The target is a putative gamma-glutamylcyclotransferase from Actinocorallia, possibly a single domain of it: MPDLFVYGTLRFPEILEALLGRVPRLSPASADGWRVAALPGLAYPGLVRAEGRAEGLVVEGLAEAELEILHAYEDDDYTVETVPLTDGRRALAYVWRHAALPDAWDPAAFDVAAWVPVCVAFRAELPRDRAPREAG

The starting binder is a nanobody: QVQLQESGGGLVQPGGSLRLSCTASESPHRKFVMGWYRQISGKERELVARILGARHRTDYSDSVKGRFTITRDNTKNTVYLQMNSLKRGDTAVYYCNAVKMANFELEYIWGQGTQVTVSS

Predicted starting complex, target first:
């Protein structure tokens, strides 16, 4: 399974716990040629192309069903791209599809505790956790 | 502001079929879990079916399993409900729904509803 580079709300162990029911292995990582941007009217950020470096974490050992949950959490507002990291690893990342602000998003200012119950509620709105079926 | 527009309701005989459509006015910058609910006269609104993003992961109420199929065309921001083998008990107002994460809350977006009447 591919590694996932997270830079925004998914960088917080509490949020991964709320969505997945566990905290996967996390390790620090960076990506050159990207920035973690504030978004118009939104508390969460986006990864966009820019001069600079995006800081984040690599999430390791995700199961396919877990990636499906995270893709649903991000939905169609982000594309999934493979991003080279400064340490030589390559990882999937959620890249923002829309306009972003020139300001950087500050993870230290994000209210993780307030976000956690929303993630729990979101997870409860997903269809029941069933493996994809090969219908004939 | 996201709006949902439903179509496809109508009058049909028992055993017949209908296809409901629901189009979202805006999509690419919004997180969406979409689905269909119905309100049978005198009862509370109940889940019929729901679908996740581009992965087509679905869930159905027991009362419609095997008869109804929900699908999604993300390129058109449209969700469909194919309703086969309709019964008189399926008569209801059907509502399209979308759920997204917003700033520190879930946002629920409802269509205006479309009447489905199953009668001979």

The site combines helices bearing target Y73, W115, V118, F122 and E125 with loops around L42, D76 and P127. The binder's CDR3 lies against the hydrophobic helix residues, CDR2 near P127, and CDR1 beside the acidic loop at D76. Numbering is sequential along each chain, not an antibody scheme. All structures and effects on binding are computed estimates, untested by experiment.

## Design 1

F104M, in CDR3, is inferior to the starting design by the score, so the baseline stays. Methionine keeps the phenylalanine's contacts with target A43, F110, A114 and W115 but loses D111. A flexible chain may fill this surface less well than a ring.

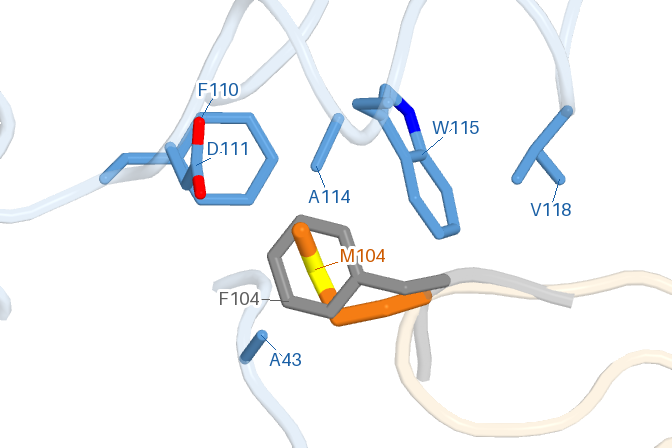
F104M near target A43, F110 and W115, with the old side chain gray, the new one orange and target residues blue. Only one of the repeated predictions is pictured each time, with dashes for its possible hydrogen bonds; some don't hold up in repeat predictions, and the text doesn't count them.

## Design 2

P28E, F32Y and L106F together are far inferior by the score and are dropped. The model finds no reliable binding arrangement. Binder P28 and F32 only graze the target's acidic loop, whereas L106 sits against target V118, A121 and F122. A ring might crowd that helix, but the mutations cannot be separated.

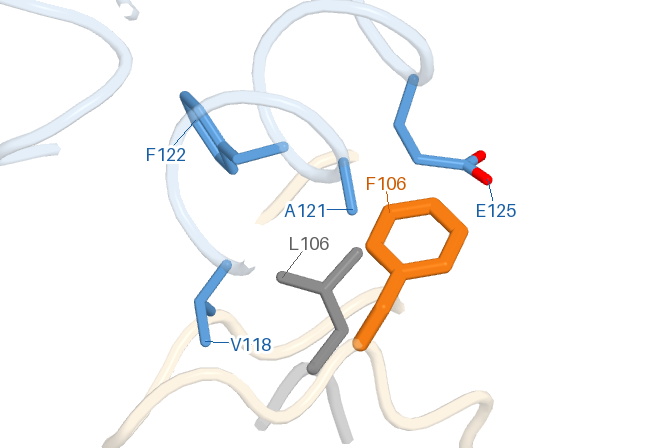
L106F near target V118, A121 and F122, with the variant overlaid on the earlier pose.

## Design 3

The score rates R57Y, in CDR2, superior, and it becomes the baseline. Arginine pairs with target E68 but also lies near the like-charged R123. Tyrosine rests against target A65 and E68, while binder R55 gains a salt bridge to target E64 and binder R50 loses its bridge to E125. Relief of repulsion may contribute to the gain.

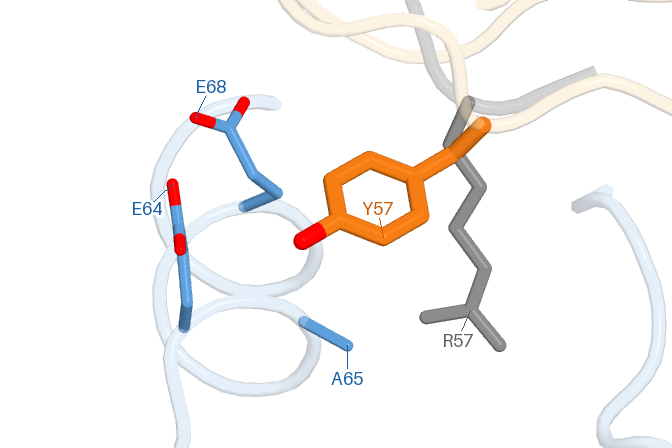
R57Y near target E64, A65 and E68, with the old binder overlaid on the new pose.

## Design 4

R55N, D59I and L106F give a much inferior design, with no dependable pose, and are discarded. R55N removes the charge that pairs with target E64, and D59I alters a residue lying on target P127. L106F recurs from design 2, which casts suspicion on it without isolating it.

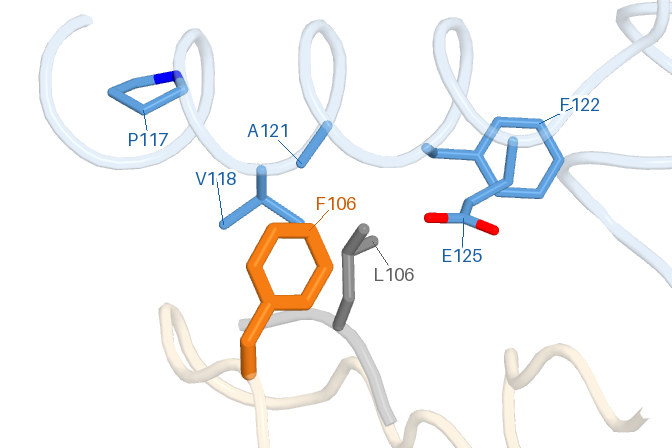
L106F near target V118, A121 and F122.

## Design 5

L52E, E105Q and Y108R leave the score about level, and the baseline stands. In CDR2, binder L52 touches target E68, I69 and P127; glutamate keeps P127 and adds a salt bridge to R130. Binder position 108 trades a hydrogen bond to target E125 for a salt bridge, and 105 stays peripheral. Binder R55 loses its bridge to target E64, perhaps offsetting the new pairs.

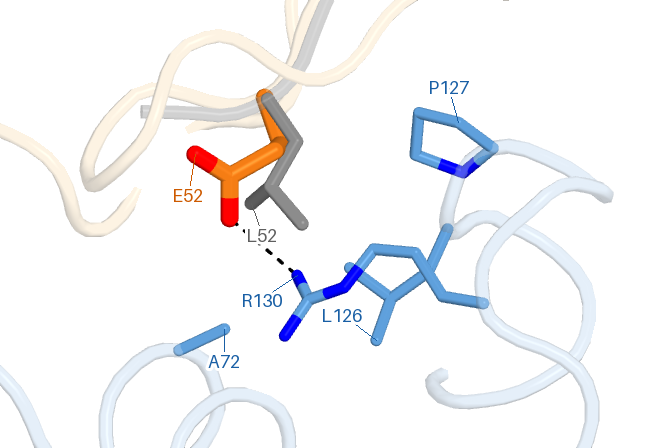
L52E near target L126, P127 and R130, with the old binder overlaid on the new pose.

## Design 6

With H29Y, R30F, A54R and F104P, the design is far inferior by the score and is set aside. No trustworthy pose emerges. The first three binder positions have little or no target contact, while F104 lies against target A43, D111, A114 and W115. Proline could distort CDR3, though any of the four may be responsible.

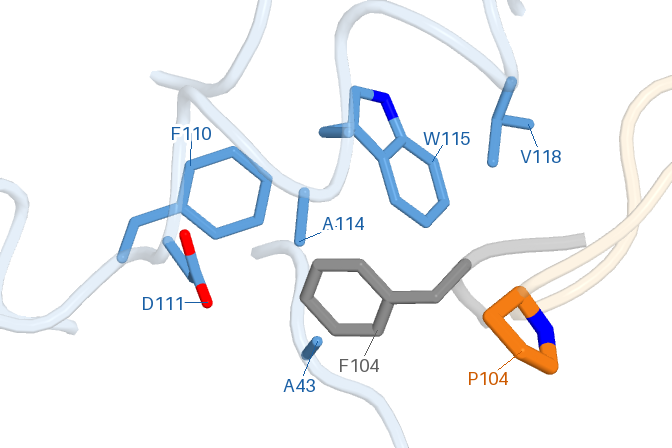
F104P near target A43, A114 and W115.

## Design 7

T58L, K100L, M101I and E105V prove markedly inferior and are not kept. The pose shifts, and binder positions 58, 100 and 105 lose their faint contacts. Binder M101 reaches target Y73, W115, V118 and F122, but isoleucine retains only W115 and V118. Its shorter, branched chain probably cannot span the patch.

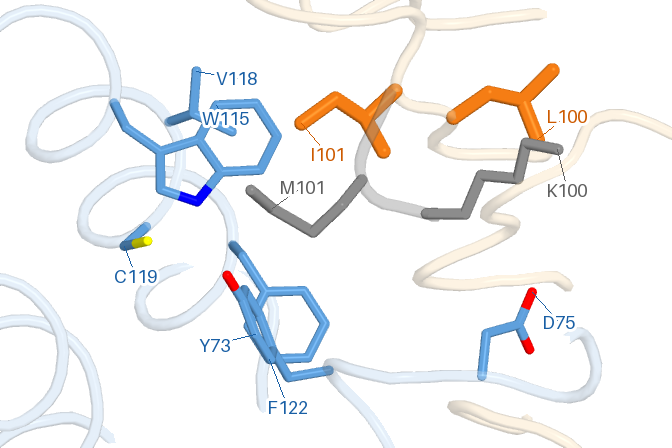
M101I and K100L near target Y73, D75, W115 and F122.

## Design 8

The score places P28V, V33Y, L106Y and Y108D far below the baseline, which stays. The binder has no convincing placement. Tyrosines enlarge binder V33, against target L126, and binder L106, against the V118 helix. Aspartate puts a negative charge where binder Y108 hydrogen-bonds to target E125. Crowding and repulsion are both plausible.

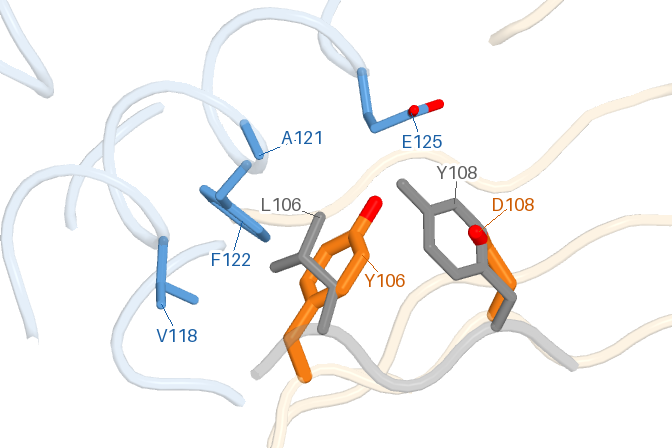
L106Y and Y108D near target V118, F122 and E125, with the variant overlaid on the earlier pose.

## Design 9

D59F, F104R, L106K and Y108F are strongly inferior as a set and are rejected, again without a reliable pose. Two positive charges replace binder residues on the largely hydrophobic surface around target W115 and F122, where burial could be costly. Y108F also removes the hydroxyl available to target E125, and D59F adds bulk by target P127.

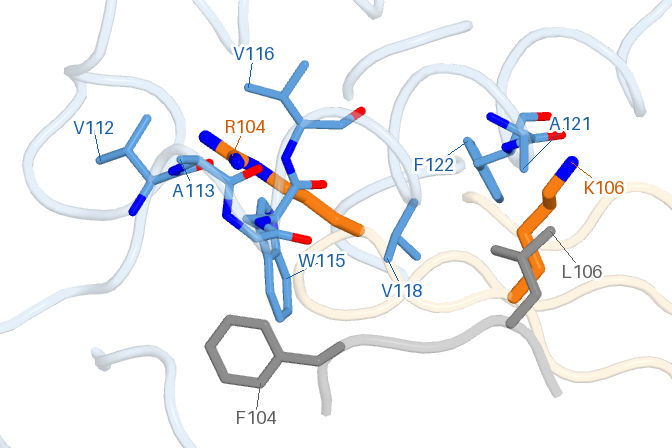
F104R and L106K near target W115, V118 and F122, with the variant overlaid on the earlier pose.

## Design 10

L52E, A54H, K100R and F104G are superior by the score, and all four enter the baseline. Binder E52 lies on target L126 and P127 and forms a salt bridge with R130. Binder H54 and R100 contribute little direct contact, and G104 gives up the ring's packing. In CDR1, H29 gains a hydrogen bond to target D76, and K31 one to the backbone of target E74. Glycine may let the binder settle differently, but no single mutation can take the credit.

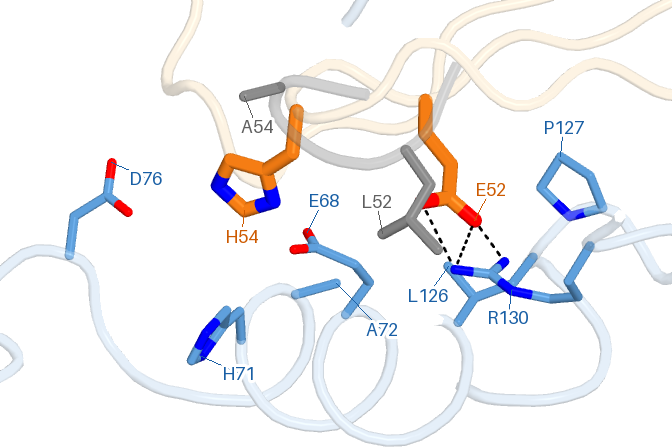
L52E and A54H near target E68, L126, P127 and R130.

## Design 11

The reversion E52L is far inferior by the score, so glutamate stays. With leucine, which cannot pair with target R130, the pose becomes uncertain. Earlier baselines accommodate leucine, so the need for glutamate seems to depend on the other mutations of design 10.

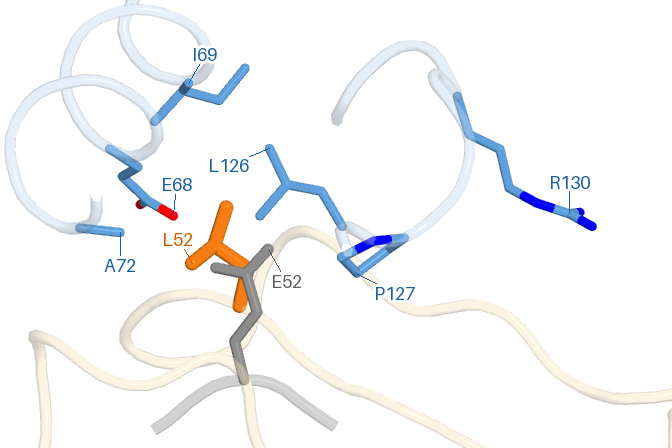
E52L near target L126, P127 and R130.

## Design 12

Y108R alone is about equal to the baseline and is not adopted. Tyrosine touches and hydrogen-bonds to target E125, while arginine forms a salt bridge with it. The two appear to be comparable partners for this carboxylate.

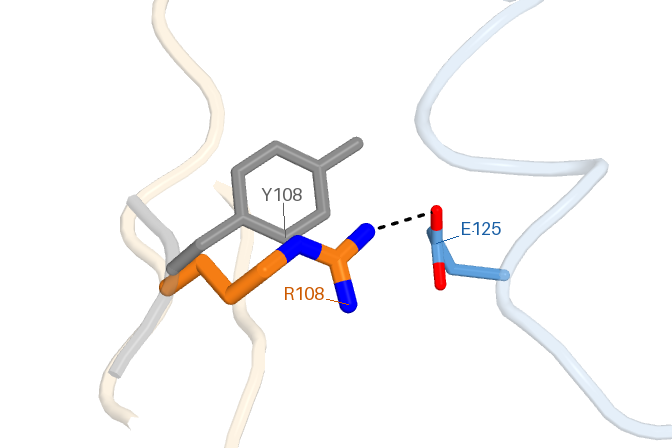
Y108R beside target E125.

## Design 13

G104L turns out greatly inferior, and glycine is retained. Where glycine only brushes target W115 and V118, leucine packs against F110 and W115. However, binder H29 and K31 lose their hydrogen bonds to target D76 and E74. A local gain in CDR3 seems to cost the fit of CDR1.

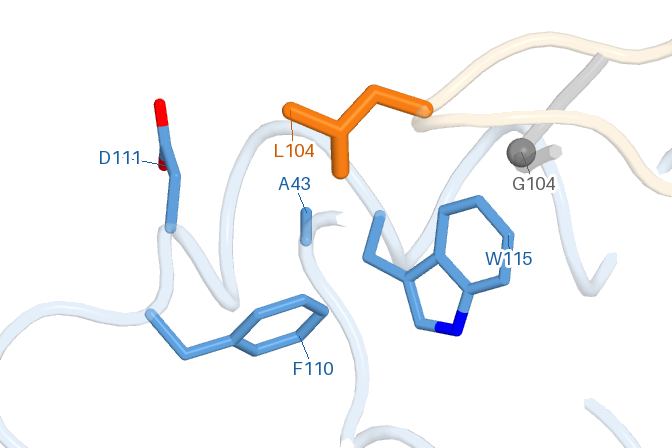
G104L near target F110 and W115.

## Design 14

H29S, H56S, Y57S and M101L are far inferior by the score and go no further. Binder S29 keeps the hydrogen bond to target D76, and position 56 has little to lose. Binder S57 holds only target P127, giving up E68, R130 and R133. Binder L101 keeps target Y73 and F122 but loses W115 and V118, so like isoleucine it covers only part of methionine's patch.

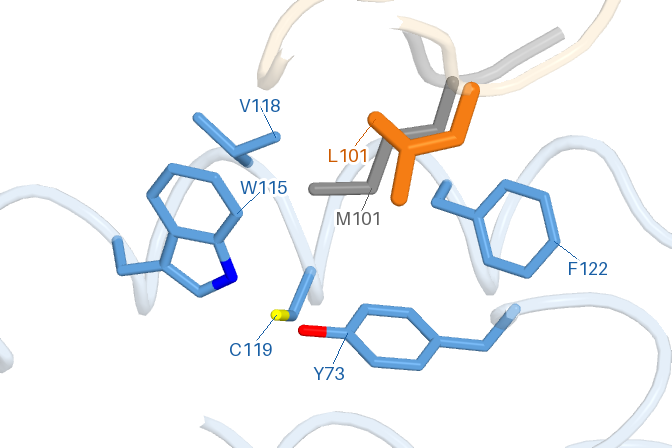
M101L near target Y73, W115, V118 and F122.

## Design 15

Combining H29F, Y57F, T58V and N103D yields a much inferior score, leaving the baseline in place. Binder F57 still packs broadly, V58 gains a backbone hydrogen bond to target D129, and D103 stays on target L42. But binder F29 loses target D76, and the salt bridges from binder E52 and R55 to target R130 and E64 disappear. These polar losses may outweigh the gains.

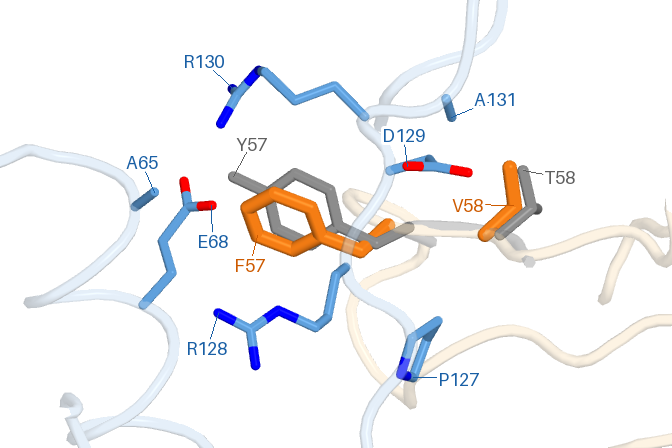
Y57F and T58V near target E68, P127, D129 and A131.

## Design 16

E52G, H56Y and T58S are inferior by the score and are not carried forward. Binder Y56 skims target A131 through E134, and S58 gains a backbone hydrogen bond to target D129. Glycine at binder 52 loses target L126 and R130 and scarcely reaches P127, a likely cost given design 11.

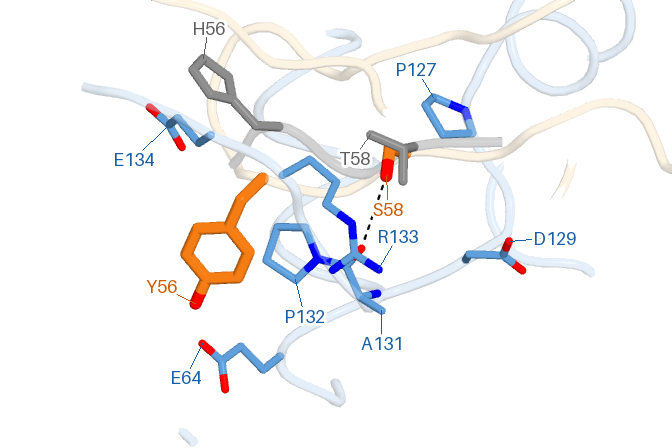
H56Y and T58S near target D129, A131 and R133.

## Design 17

By the score, P28N, A102Y and Y108R are superior, and they join the baseline. Binder N28, like the proline, makes no lasting contact, Y102 newly grazes target L42 and Y44, and R108 pairs with target E125. Binder K31 gains a salt bridge to target D77, binder H54 replaces H29 as the partner of target D76, and binder M101 adds target C119. Since Y108R alone is neutral, the gain presumably involves one or both other mutations, though their own contacts hardly explain it.

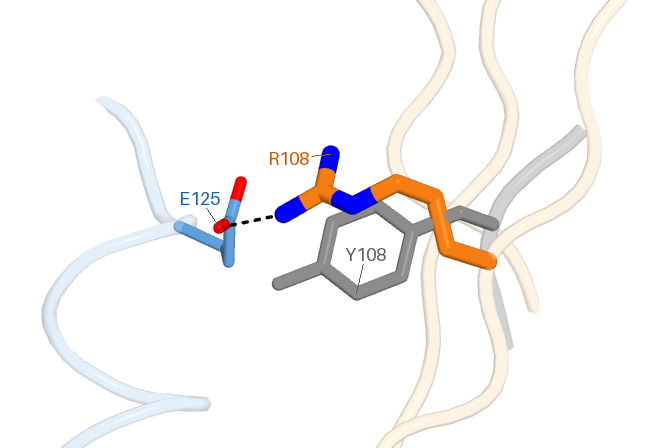
Y108R beside target E125.

## Design 18

K31R, Y57N, V99Y and R108A come out far inferior and are dropped. Binder R31 moves to target D76, losing the D77 salt bridge, and A108 no longer reaches target E125. Binder N57 hydrogen-bonds to target E68, and Y99 to the backbone of target E125, but binder R50 loses its backbone bonds to target A124 and L126. The new bonds apparently do not compensate.

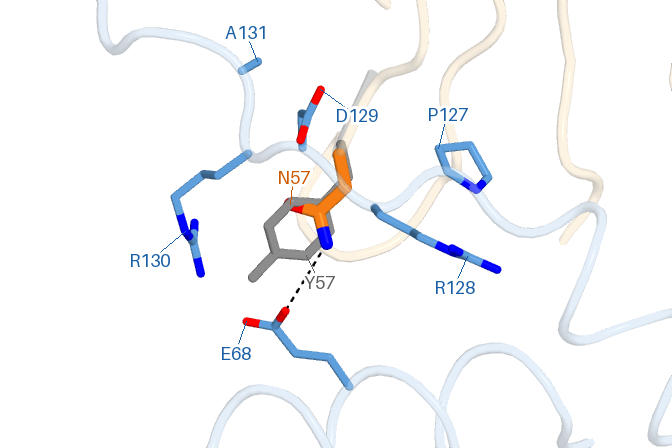
Y57N near target E68, P127, D129 and R130.

## What the predictions favor

Design 17 is the best overall, far superior to the start by the score and with a confidently predicted interface. It carries P28N, L52E, A54H, R57Y, K100R, A102Y, F104G and Y108R.

Its sequence is: QVQLQESGGGLVQPGGSLRLSCTASESNHRKFVMGWYRQISGKERELVARIEGHRHYTDYSDSVKGRFTITRDNTKNTVYLQMNSLKRGDTAVYYCNAVRMYNGELERIWGQGTQVTVSS

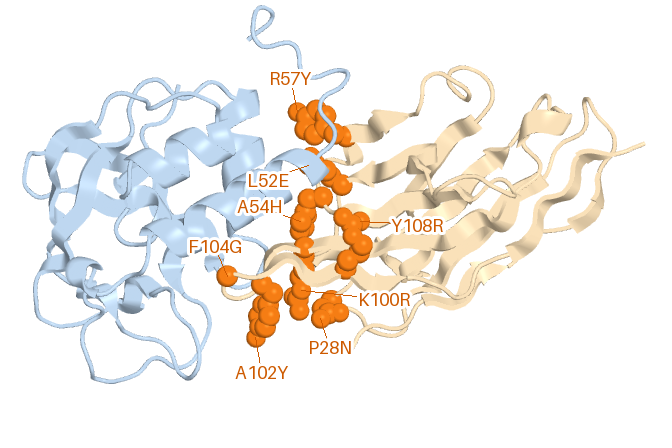
The final complex, with the target pale blue, the binder pale orange and side chains that differ from the start as orange spheres.

On the hydrophobic helix face, the predictions favor long, unbranched methionine at binder 101, reaching from target Y73 to W115 and F122, and leucine at binder 106 against target A121 and F122. Every replacement at these positions fares poorly, though always alongside other mutations. Binder N103 holds the backbone of target G41 and A43. At binder 104, phenylalanine is preferred to methionine in the starting design, but glycine is strongly preferred to leucine in the later one.

Around target E125 and P127, the models favor binder R50 bonding to the backbone, tyrosine at 57, glutamate at 52, and arginine or tyrosine at 108. The final E52 packs on target L126 and P127 without the R130 salt bridge, so that pair may not be its whole value. The target's acidic residues suit positive charges and hydrogen-bond donors: binder K31 meets target D77, H54 meets D76, and R55 meets E68.

The predictions argue against bulky or charged replacements at binder 106, shorter or branched chains at 101, loss of a partner for target E125, and added packing that costs polar contacts elsewhere.